# Side-chain changes in a minibinder against a Listeria DUF4065 domain-containing protein

Target sequence: MSTPYNPVCVANYIVDYVNKKDKKINNLKLQKILYFIQARKLVESDKPMFSGEIQKWKLGPVSPDVYHTFKMYGSKDINDTEPVLVSSDNPDAIFSGYEIHHFNADTDITNPIDRKLIEDTVDKLVDENPFDLVEITHQHEIWKVDEDKINNGGYNISYTNDEIKDFFTKSGEDAQIWL

Starting minibinder sequence: MKVKEAFKILEEKYGLMPSPEDFYDIIIDVFFVQQGEGLYNLSDEEIEELIKEAVEEYKKEKQ

Computed backbone of the complex, before any changes:
Amino acid sequence: MSTPYNPVCVANYIVDYVNKKDKKINNLKLQKILYFIQARKLVESDKPMFSGEIQKWKLGPVSPDVYHTFKMYGSKDINDTEPVLVSSDNPDAIFSGYEIHHFNADTDITNPIDRKLIEDTVDKLVDENPFDLVEITHQHEIWKVDEDKINNGGYNISYTNDEIKDFFTKSGEDAQIWL
Amino acid sequence: MKVKEAFKILEEKYGLMPSPEDFYDIIIDVFFVQQGEGLYNLSDEEIEELIKEAVEEYKKEKQ
Repeated sequence: MSTPYNPVCVANYIVDYVNKKDKKINNLKLQKILYFIQARKLVESDKPMFSGEIQKWKLGPVSPDVYHTFKMYGSKDINDTEPVLVSSDNPDAIFSGYEIHHFNADTDITNPIDRKLIEDTVDKLVDENPFDLVEITHQHEIWKVDEDKINNGGYNISYTNDEIKDFFTKSGEDAQIWL
Repeated sequence: MKVKEAFKILEEKYGLMPSPEDFYDIIIDVFFVQQGEGLYNLSDEEIEELIKEAVEEYKKEKQ
């Protein structure tokens, strides 16, 4: 299936790819890499890589669905992919319209152009300190504009895809750290 | 409380130096996990108590 993918499927692809390269990734770094993947796809194709929201947290952009999927790791490196509940028309589904989907690299991210975008972006960013990535996102106007809300109890503050696309397109190579 | 203020507290009050193993894990536990659990309206005093608890747990694990 083409974009937008389930964000947890993209996250699982990243985790699997990183672990196969004997690299380390925790939830915070995963969130930053996901954000830059979404931005790259929006800039290059005018379409999102994954569905769902990206929220503005004190430590930068976060996909809440992905955060909650891997939260059992806390600050520790993520060692494996996680199953995801998906909607199903199958009457045998375990929750009356849902079933458990286990990660499969060949079927979850089907478009090889999308796989290459993910892998190239991960290769560029995986060795970065996650707090350096956080600081980069704090300098982006689309985070700064809500900084007072974020620091003073604001919640459910989301980026829009247009806001991300427009910011990264206008900022060019200064913001597009995947180049 | 801003993230930079928490870094300052860790350095000045607890003598911890910034590093991935020490400061960053504590900051993730204090801010990232709290927002993930829906705790948006913590006072600076409550956040300082969470910092204290995280430092105590970190020190126990290093023994």

The target site combined hydrophobic residues (L28, W57, L59, Y67, F131), charged ones (K58, K71, E135) and a loop running through G153 to Y155. The binder met it mainly with helix 2, helped by helix 1 and a loop. All structures and binding effects here were computed rather than measured, and may be mistaken.

## Helix 2 and the loop after it

Predicted affinity following Y24->S/Y40->M turned out lower. The binder's S24 still touched target F131, but M40 kept only target G153 and lost Y155. Binder M1 also lost its backbone hydrogen bond to target K58. Giving up two aromatic rings probably cost packing surface.

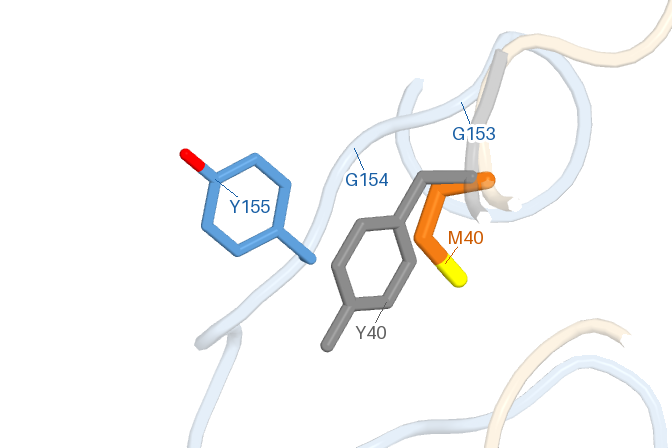
Y40->M beside target G153, G154 and Y155, with the old side chain gray, the new one orange and target residues blue. Each close-up shows one of several predicted models, with close polar atoms joined by dashes; a bond that most other predictions lack is treated as absent in the text.

I28->V/V33->L/Y40->E was predicted to be unfavorable for binding. One carbon shorter, binder V28 still reached target L28 and S75 but not F131. E40 lost Y155 and only grazed the target's glycines, while position 33 stayed peripheral. Binder Y24 picked up target P130, apparently too little to compensate.

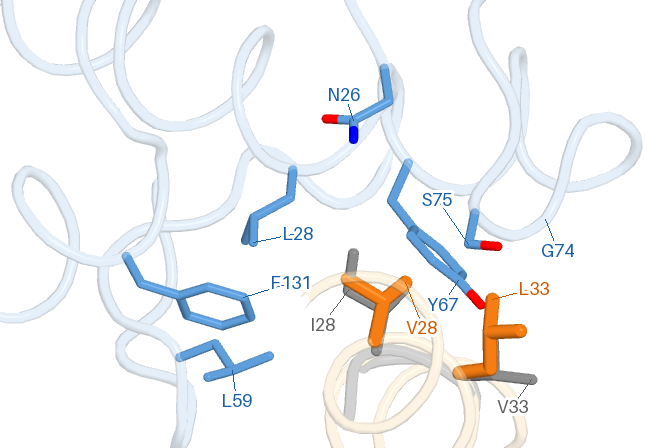
I28->V/V33->L with target L28, Y67, S75 and F131.

In silico, F7->Y/D29->Q/Q35->E raised affinity, and it became the baseline. Like the glutamine, binder E35 packed against target W57 and K58 and hydrogen-bonded to the K58 backbone, but it added a negative charge near that lysine. Binder K4 gained a salt bridge to target E135. Meanwhile Y7 loosened its contact with target F131, position 29 stayed marginal, and M1 lost its hydrogen bond. Better electrostatics was a plausible explanation, though no single change could be credited.

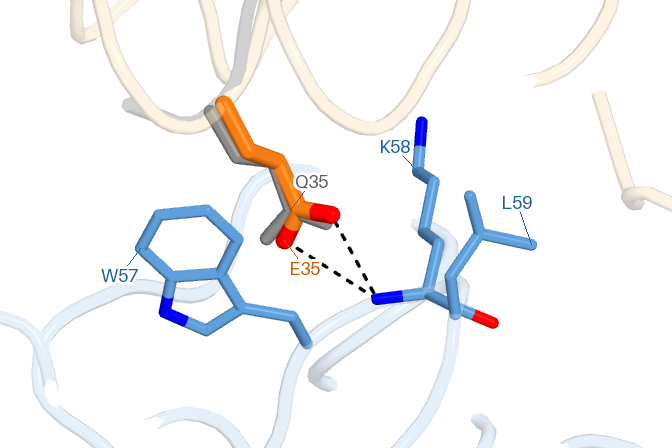
Q35->E with target W57, K58 and L59.

## The side facing the target's lysines

Compared with the baseline, the binder carrying E35->R/E37->N showed a large predicted loss of affinity. The model could not place it reliably. Binder E35 had sat against target K58, and E37 had formed a salt bridge with target K71. Removing both acids and adding an arginine probably spoiled the charge match.

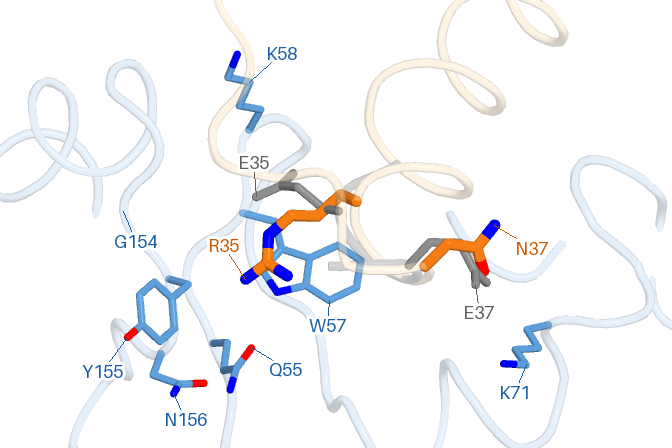
E35->R/E37->N near target W57, K58 and K71.

Computed affinity after V3->I/I28->Y/Y40->E came out much lower, with no dependable binding mode. Binder V3 had packed on target K58 and L59, and I28 against L28, S75 and F131. A tyrosine may have been too bulky there, but the variant also gave up the Y40 ring.

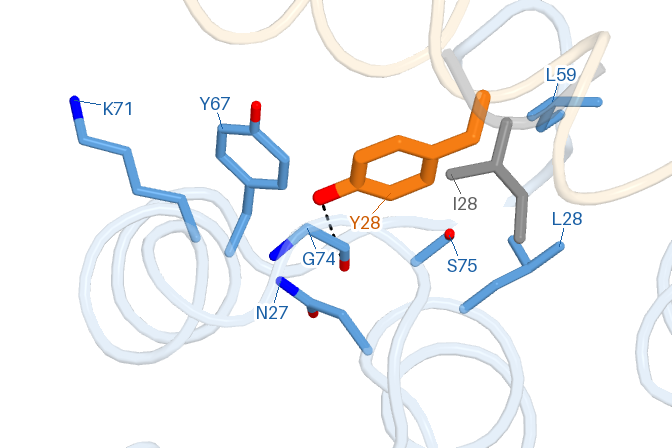
I28->Y among target L28, L59 and S75.

E35->R/E37->L was strongly unfavorable for predicted binding, and its placement was again uncertain. Leucine could no more replace the salt bridge to target K71 than asparagine could. Both variants shared R35, so the cost of changing binder position 37 remained unresolved.

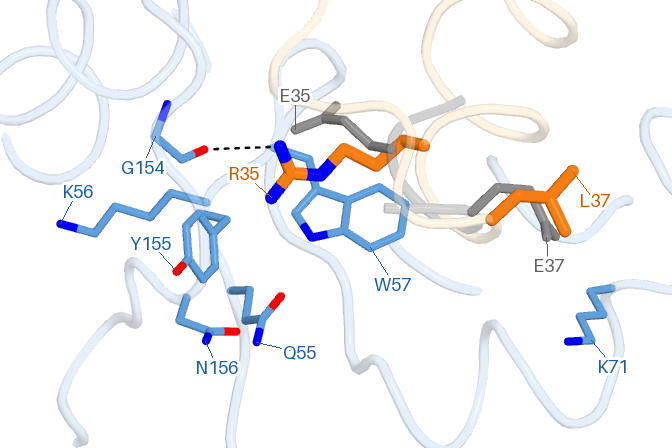
E35->R/E37->L near target W57, K71 and Y155.

## The pocket around target L28, W57 and Y67

In the model, M1->F/F32->Y/Y40->N cut affinity sharply and left no trustworthy complex. Binder M1 had been marginal, but F32 had nestled among target N27, L28, Q31, W57, L59 and Y67. An added hydroxyl might have been hard to bury there, and N40 lacked the ring that had met target Y155.

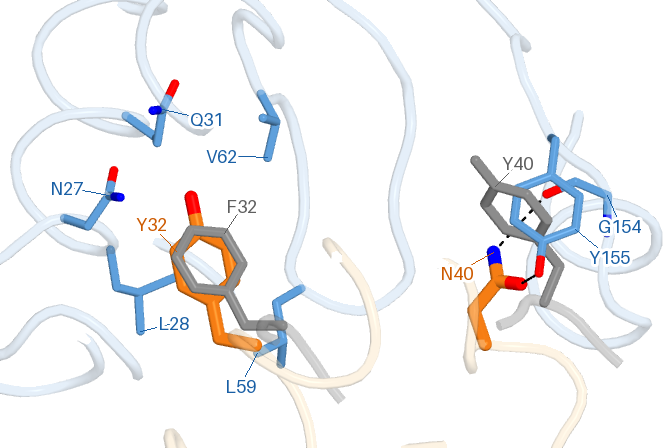
F32->Y/Y40->N with target L28, Q31, L59 and Y155.

Against the baseline, K4->R/F32->H/N41->D showed a steep drop in predicted affinity. Binder R4 kept the salt bridge to target E135, D41 stayed at the fringe, and H32 retained all the pocket contacts except Q31. Such small shifts did not explain the drop, though burying a polar imidazole among hydrophobic residues could have been costly.

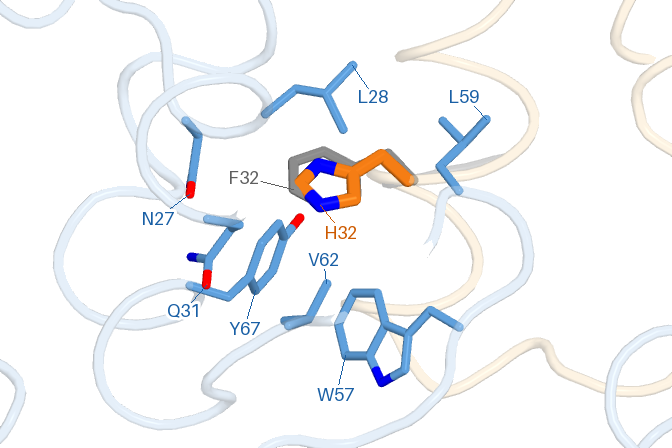
F32->H among target L28, Q31, W57 and Y67.

Modelled affinity following E35->L/Y40->V was far lower. Neither new side chain held a stable contact, so the grip on target W57, K58, G153 and Y155 weakened, and binder D25 left target S75. New backbone hydrogen bonds, from binder M1 to target K58 and from F32 and V33 to target Y67, suggested that the binder had shifted.

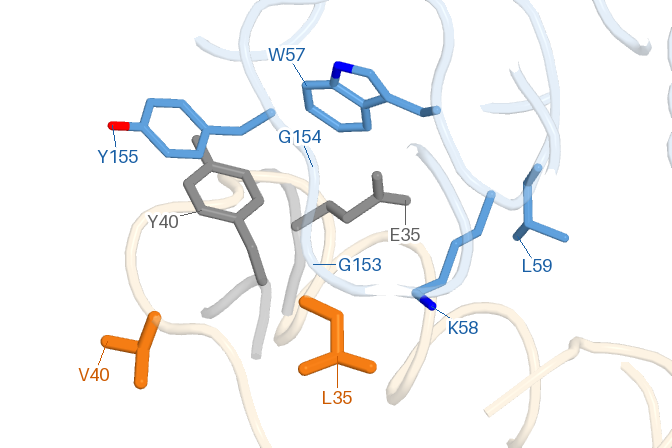
E35->L/Y40->V with target W57, K58, G153 and Y155.

F32->M/I47->T was favorable for predicted binding and became the new baseline. Binder M32 kept target L28, W57 and Y67 but dropped N27, Q31 and L59. Position 47, in helix 3, went from brushing target K58 to no lasting contact. Flexible, nonpolar methionine may have fitted with less strain, but the contacts alone did not account for the gain, and neither change was tested separately.

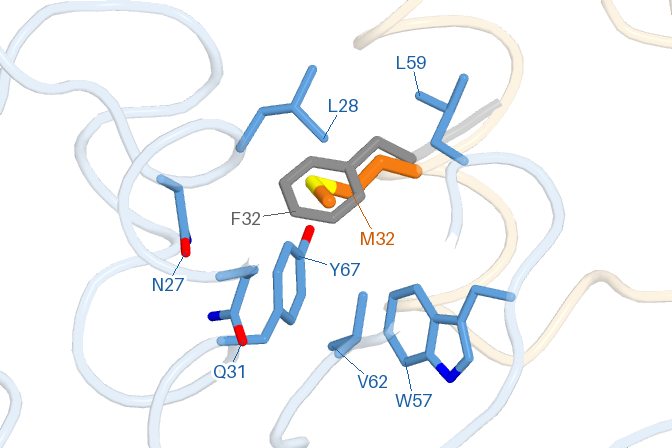
F32->M among target L28, W57, L59 and Y67.

In silico, I27->M/M32->L lowered affinity greatly. Binder L32 touched the same three target residues as methionine. M27 kept target F131 but lost L59, while binder V3 gained target H138. Isoleucine's branched shape may have been what let position 27 span L59 and F131.

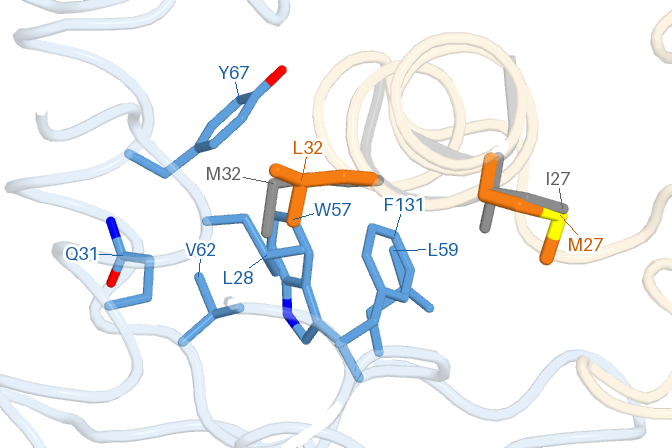
I27->M/M32->L with target L28, W57, L59 and F131.

## Helix 1 and its neighbors

Relative to the baseline, V3->S/K4->M/E35->R showed a major loss of computed affinity and could not be positioned with confidence. Serine shrank the binder's nonpolar surface facing target K58 and L59, methionine could not form a salt bridge to target E135, and arginine again put a positive charge near K58. Any of these could have contributed.

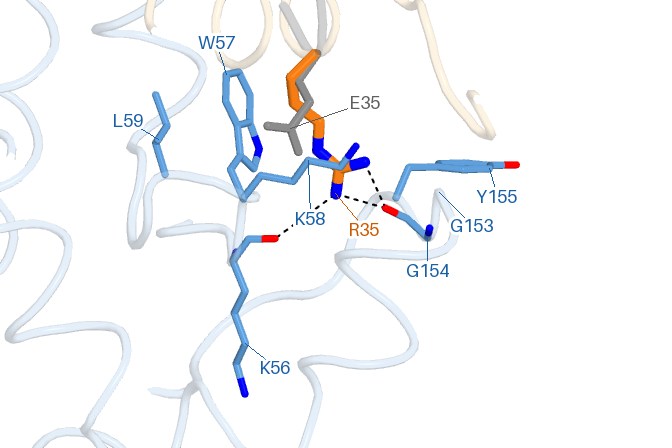
E35->R near target W57, K58 and L59.

Predicted affinity with K4->I/Y24->F/E35->I turned out much lower, without a reliable pose. Binder F24 kept a ring of the kind that had packed on target F131, making it the mildest change chemically. The isoleucines were likelier causes, since their side chains could supply neither the salt bridge to target E135 nor the hydrogen bond to K58.

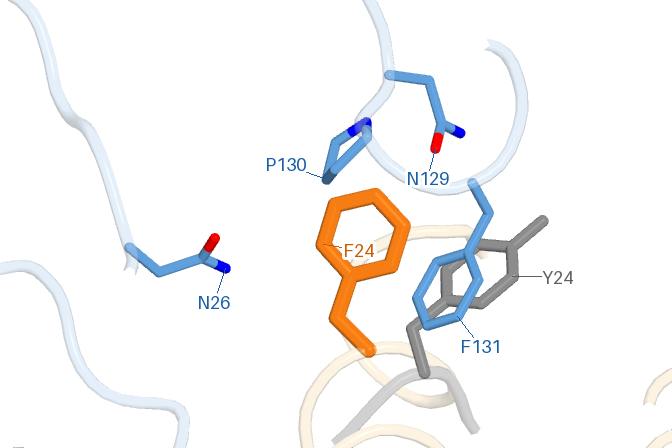
Y24->F near target N129, P130 and F131.

Y7->E/E35->K/Y40->K was computed to be highly unfavorable for binding, and no convincing arrangement emerged. Binder Y7 had only skimmed target F131. The lysines probably mattered more, one reversing the charge beside target K58 and the other replacing the ring against G153 and Y155.

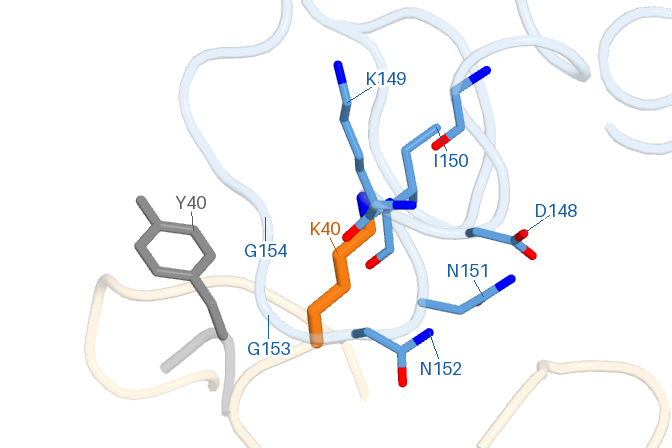
Y40->K, laid onto the earlier design's pose, near target N151, N152, G153 and G154.

In the calculations, I9->V/S19->E reduced affinity. Neither binder position held a steady contact before or after. Elsewhere, binder I28 lost target F131 while Y7 gained it, Y24 hydrogen-bonded to target N129, and D25 formed a salt bridge with target K76. The effect seemed indirect, perhaps through the binder's own packing, and the added contacts did not explain it.

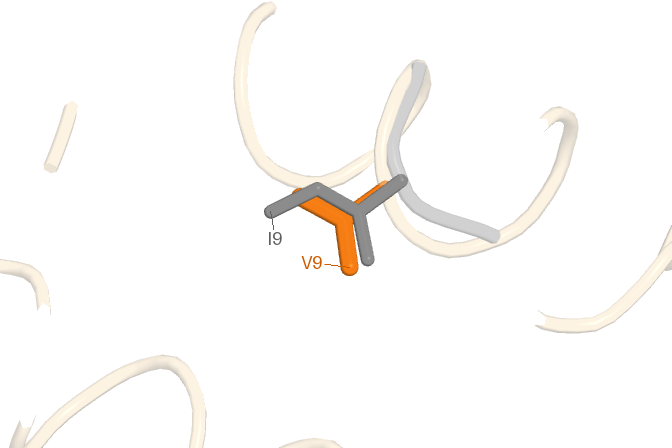
I9->V, with no target residue close enough to be drawn.

## The loop against target G153 and Y155

Compared with the baseline, M32->L/Y40->H showed a loss of predicted affinity. Both binder residues kept their target partners, L32 in the pocket and H40 on G153 and Y155, so the contacts offered no explanation. The loss was smaller than with I27->M/M32->L, hinting that leucine alone had not caused that larger drop.

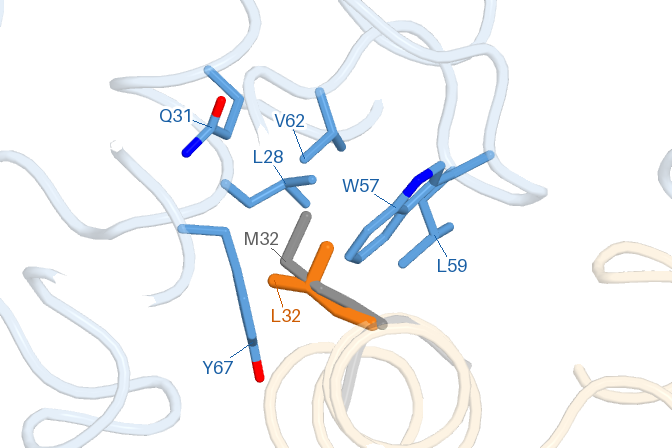
M32->L among target L28, W57 and Y67.

Computed affinity after Y40->H/N41->D was lower. Binder H40 kept its packing and added a backbone-to-backbone hydrogen bond with target G153. Position 41 lost a faint contact with target N152. The extra bond was not enough to put this pair ahead.

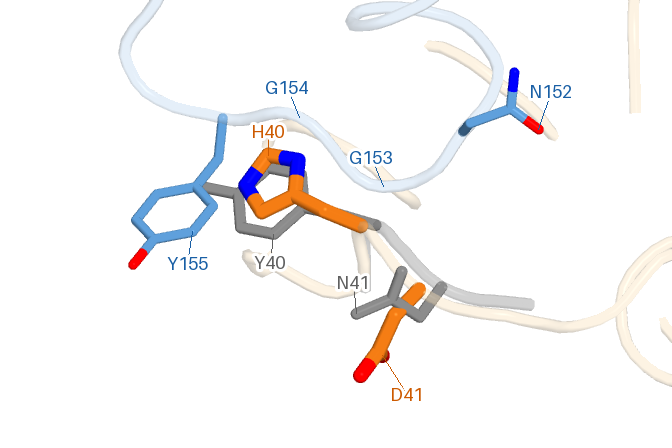
Y40->H/N41->D beside target N152, G153 and Y155.

Y40->H/E48->K was also predicted to be unfavorable. Binder position 48 had no steady contact as either residue, and H40 again lay on target G153 and Y155. Histidine was common to three losses, suggesting that its smaller ring packed less well than tyrosine, although it always came with another change.

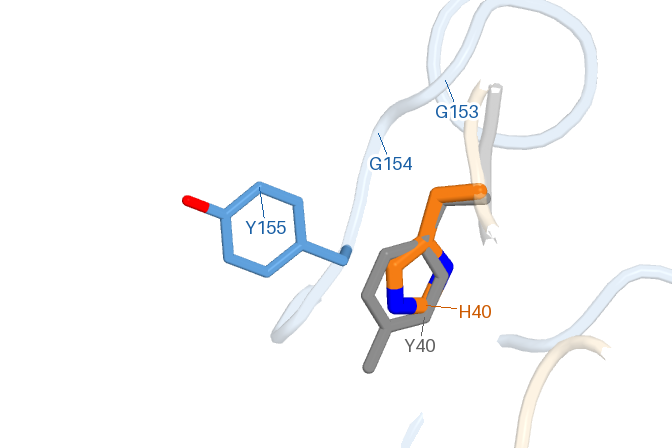
Y40->H beside target G153, G154 and Y155.

## The interface as a whole

The best design carried F7->Y/D29->Q/F32->M/Q35->E/I47->T. It was predicted to bind far better than the start, with a confidently modelled interface.

Final sequence: MKVKEAYKILEEKYGLMPSPEDFYDIIIQVFMVQEGEGLYNLSDEETEELIKEAVEEYKKEKQ

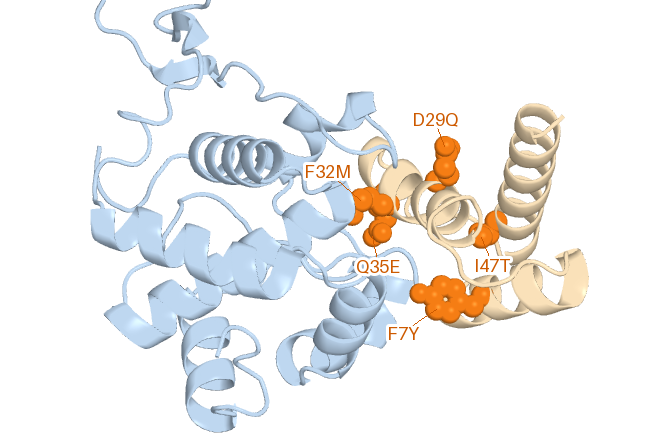
The whole final complex, with the target pale blue, the binder pale orange and side chains that differ from the start as orange spheres.

The predictions favored a nonpolar center on the binder: I27 and I28 against target F131 and neighboring residues, V3 and F31 against K58 and L59, and M32 in the L28/W57/Y67 pocket. Phenylalanine was also accommodated at 32, whereas variants with tyrosine, histidine or leucine there fell behind.

Around that center, they favored polar partners: binder E35 hydrogen-bonding to the target's K58 backbone, E37 paired with K71, K4 with E135, and D25 hydrogen-bonding to S75. Tyrosines suited the flanks, with binder Y24 on target F131 and Y40 on G153 and Y155.

Because changes always came in groups, these preferences were inferences. The clearest pattern was to avoid basic or aliphatic side chains at binder position 35, as every such variant suffered a large predicted loss. The predictions also argued against resizing I28, removing the acid at 37 or replacing Y40.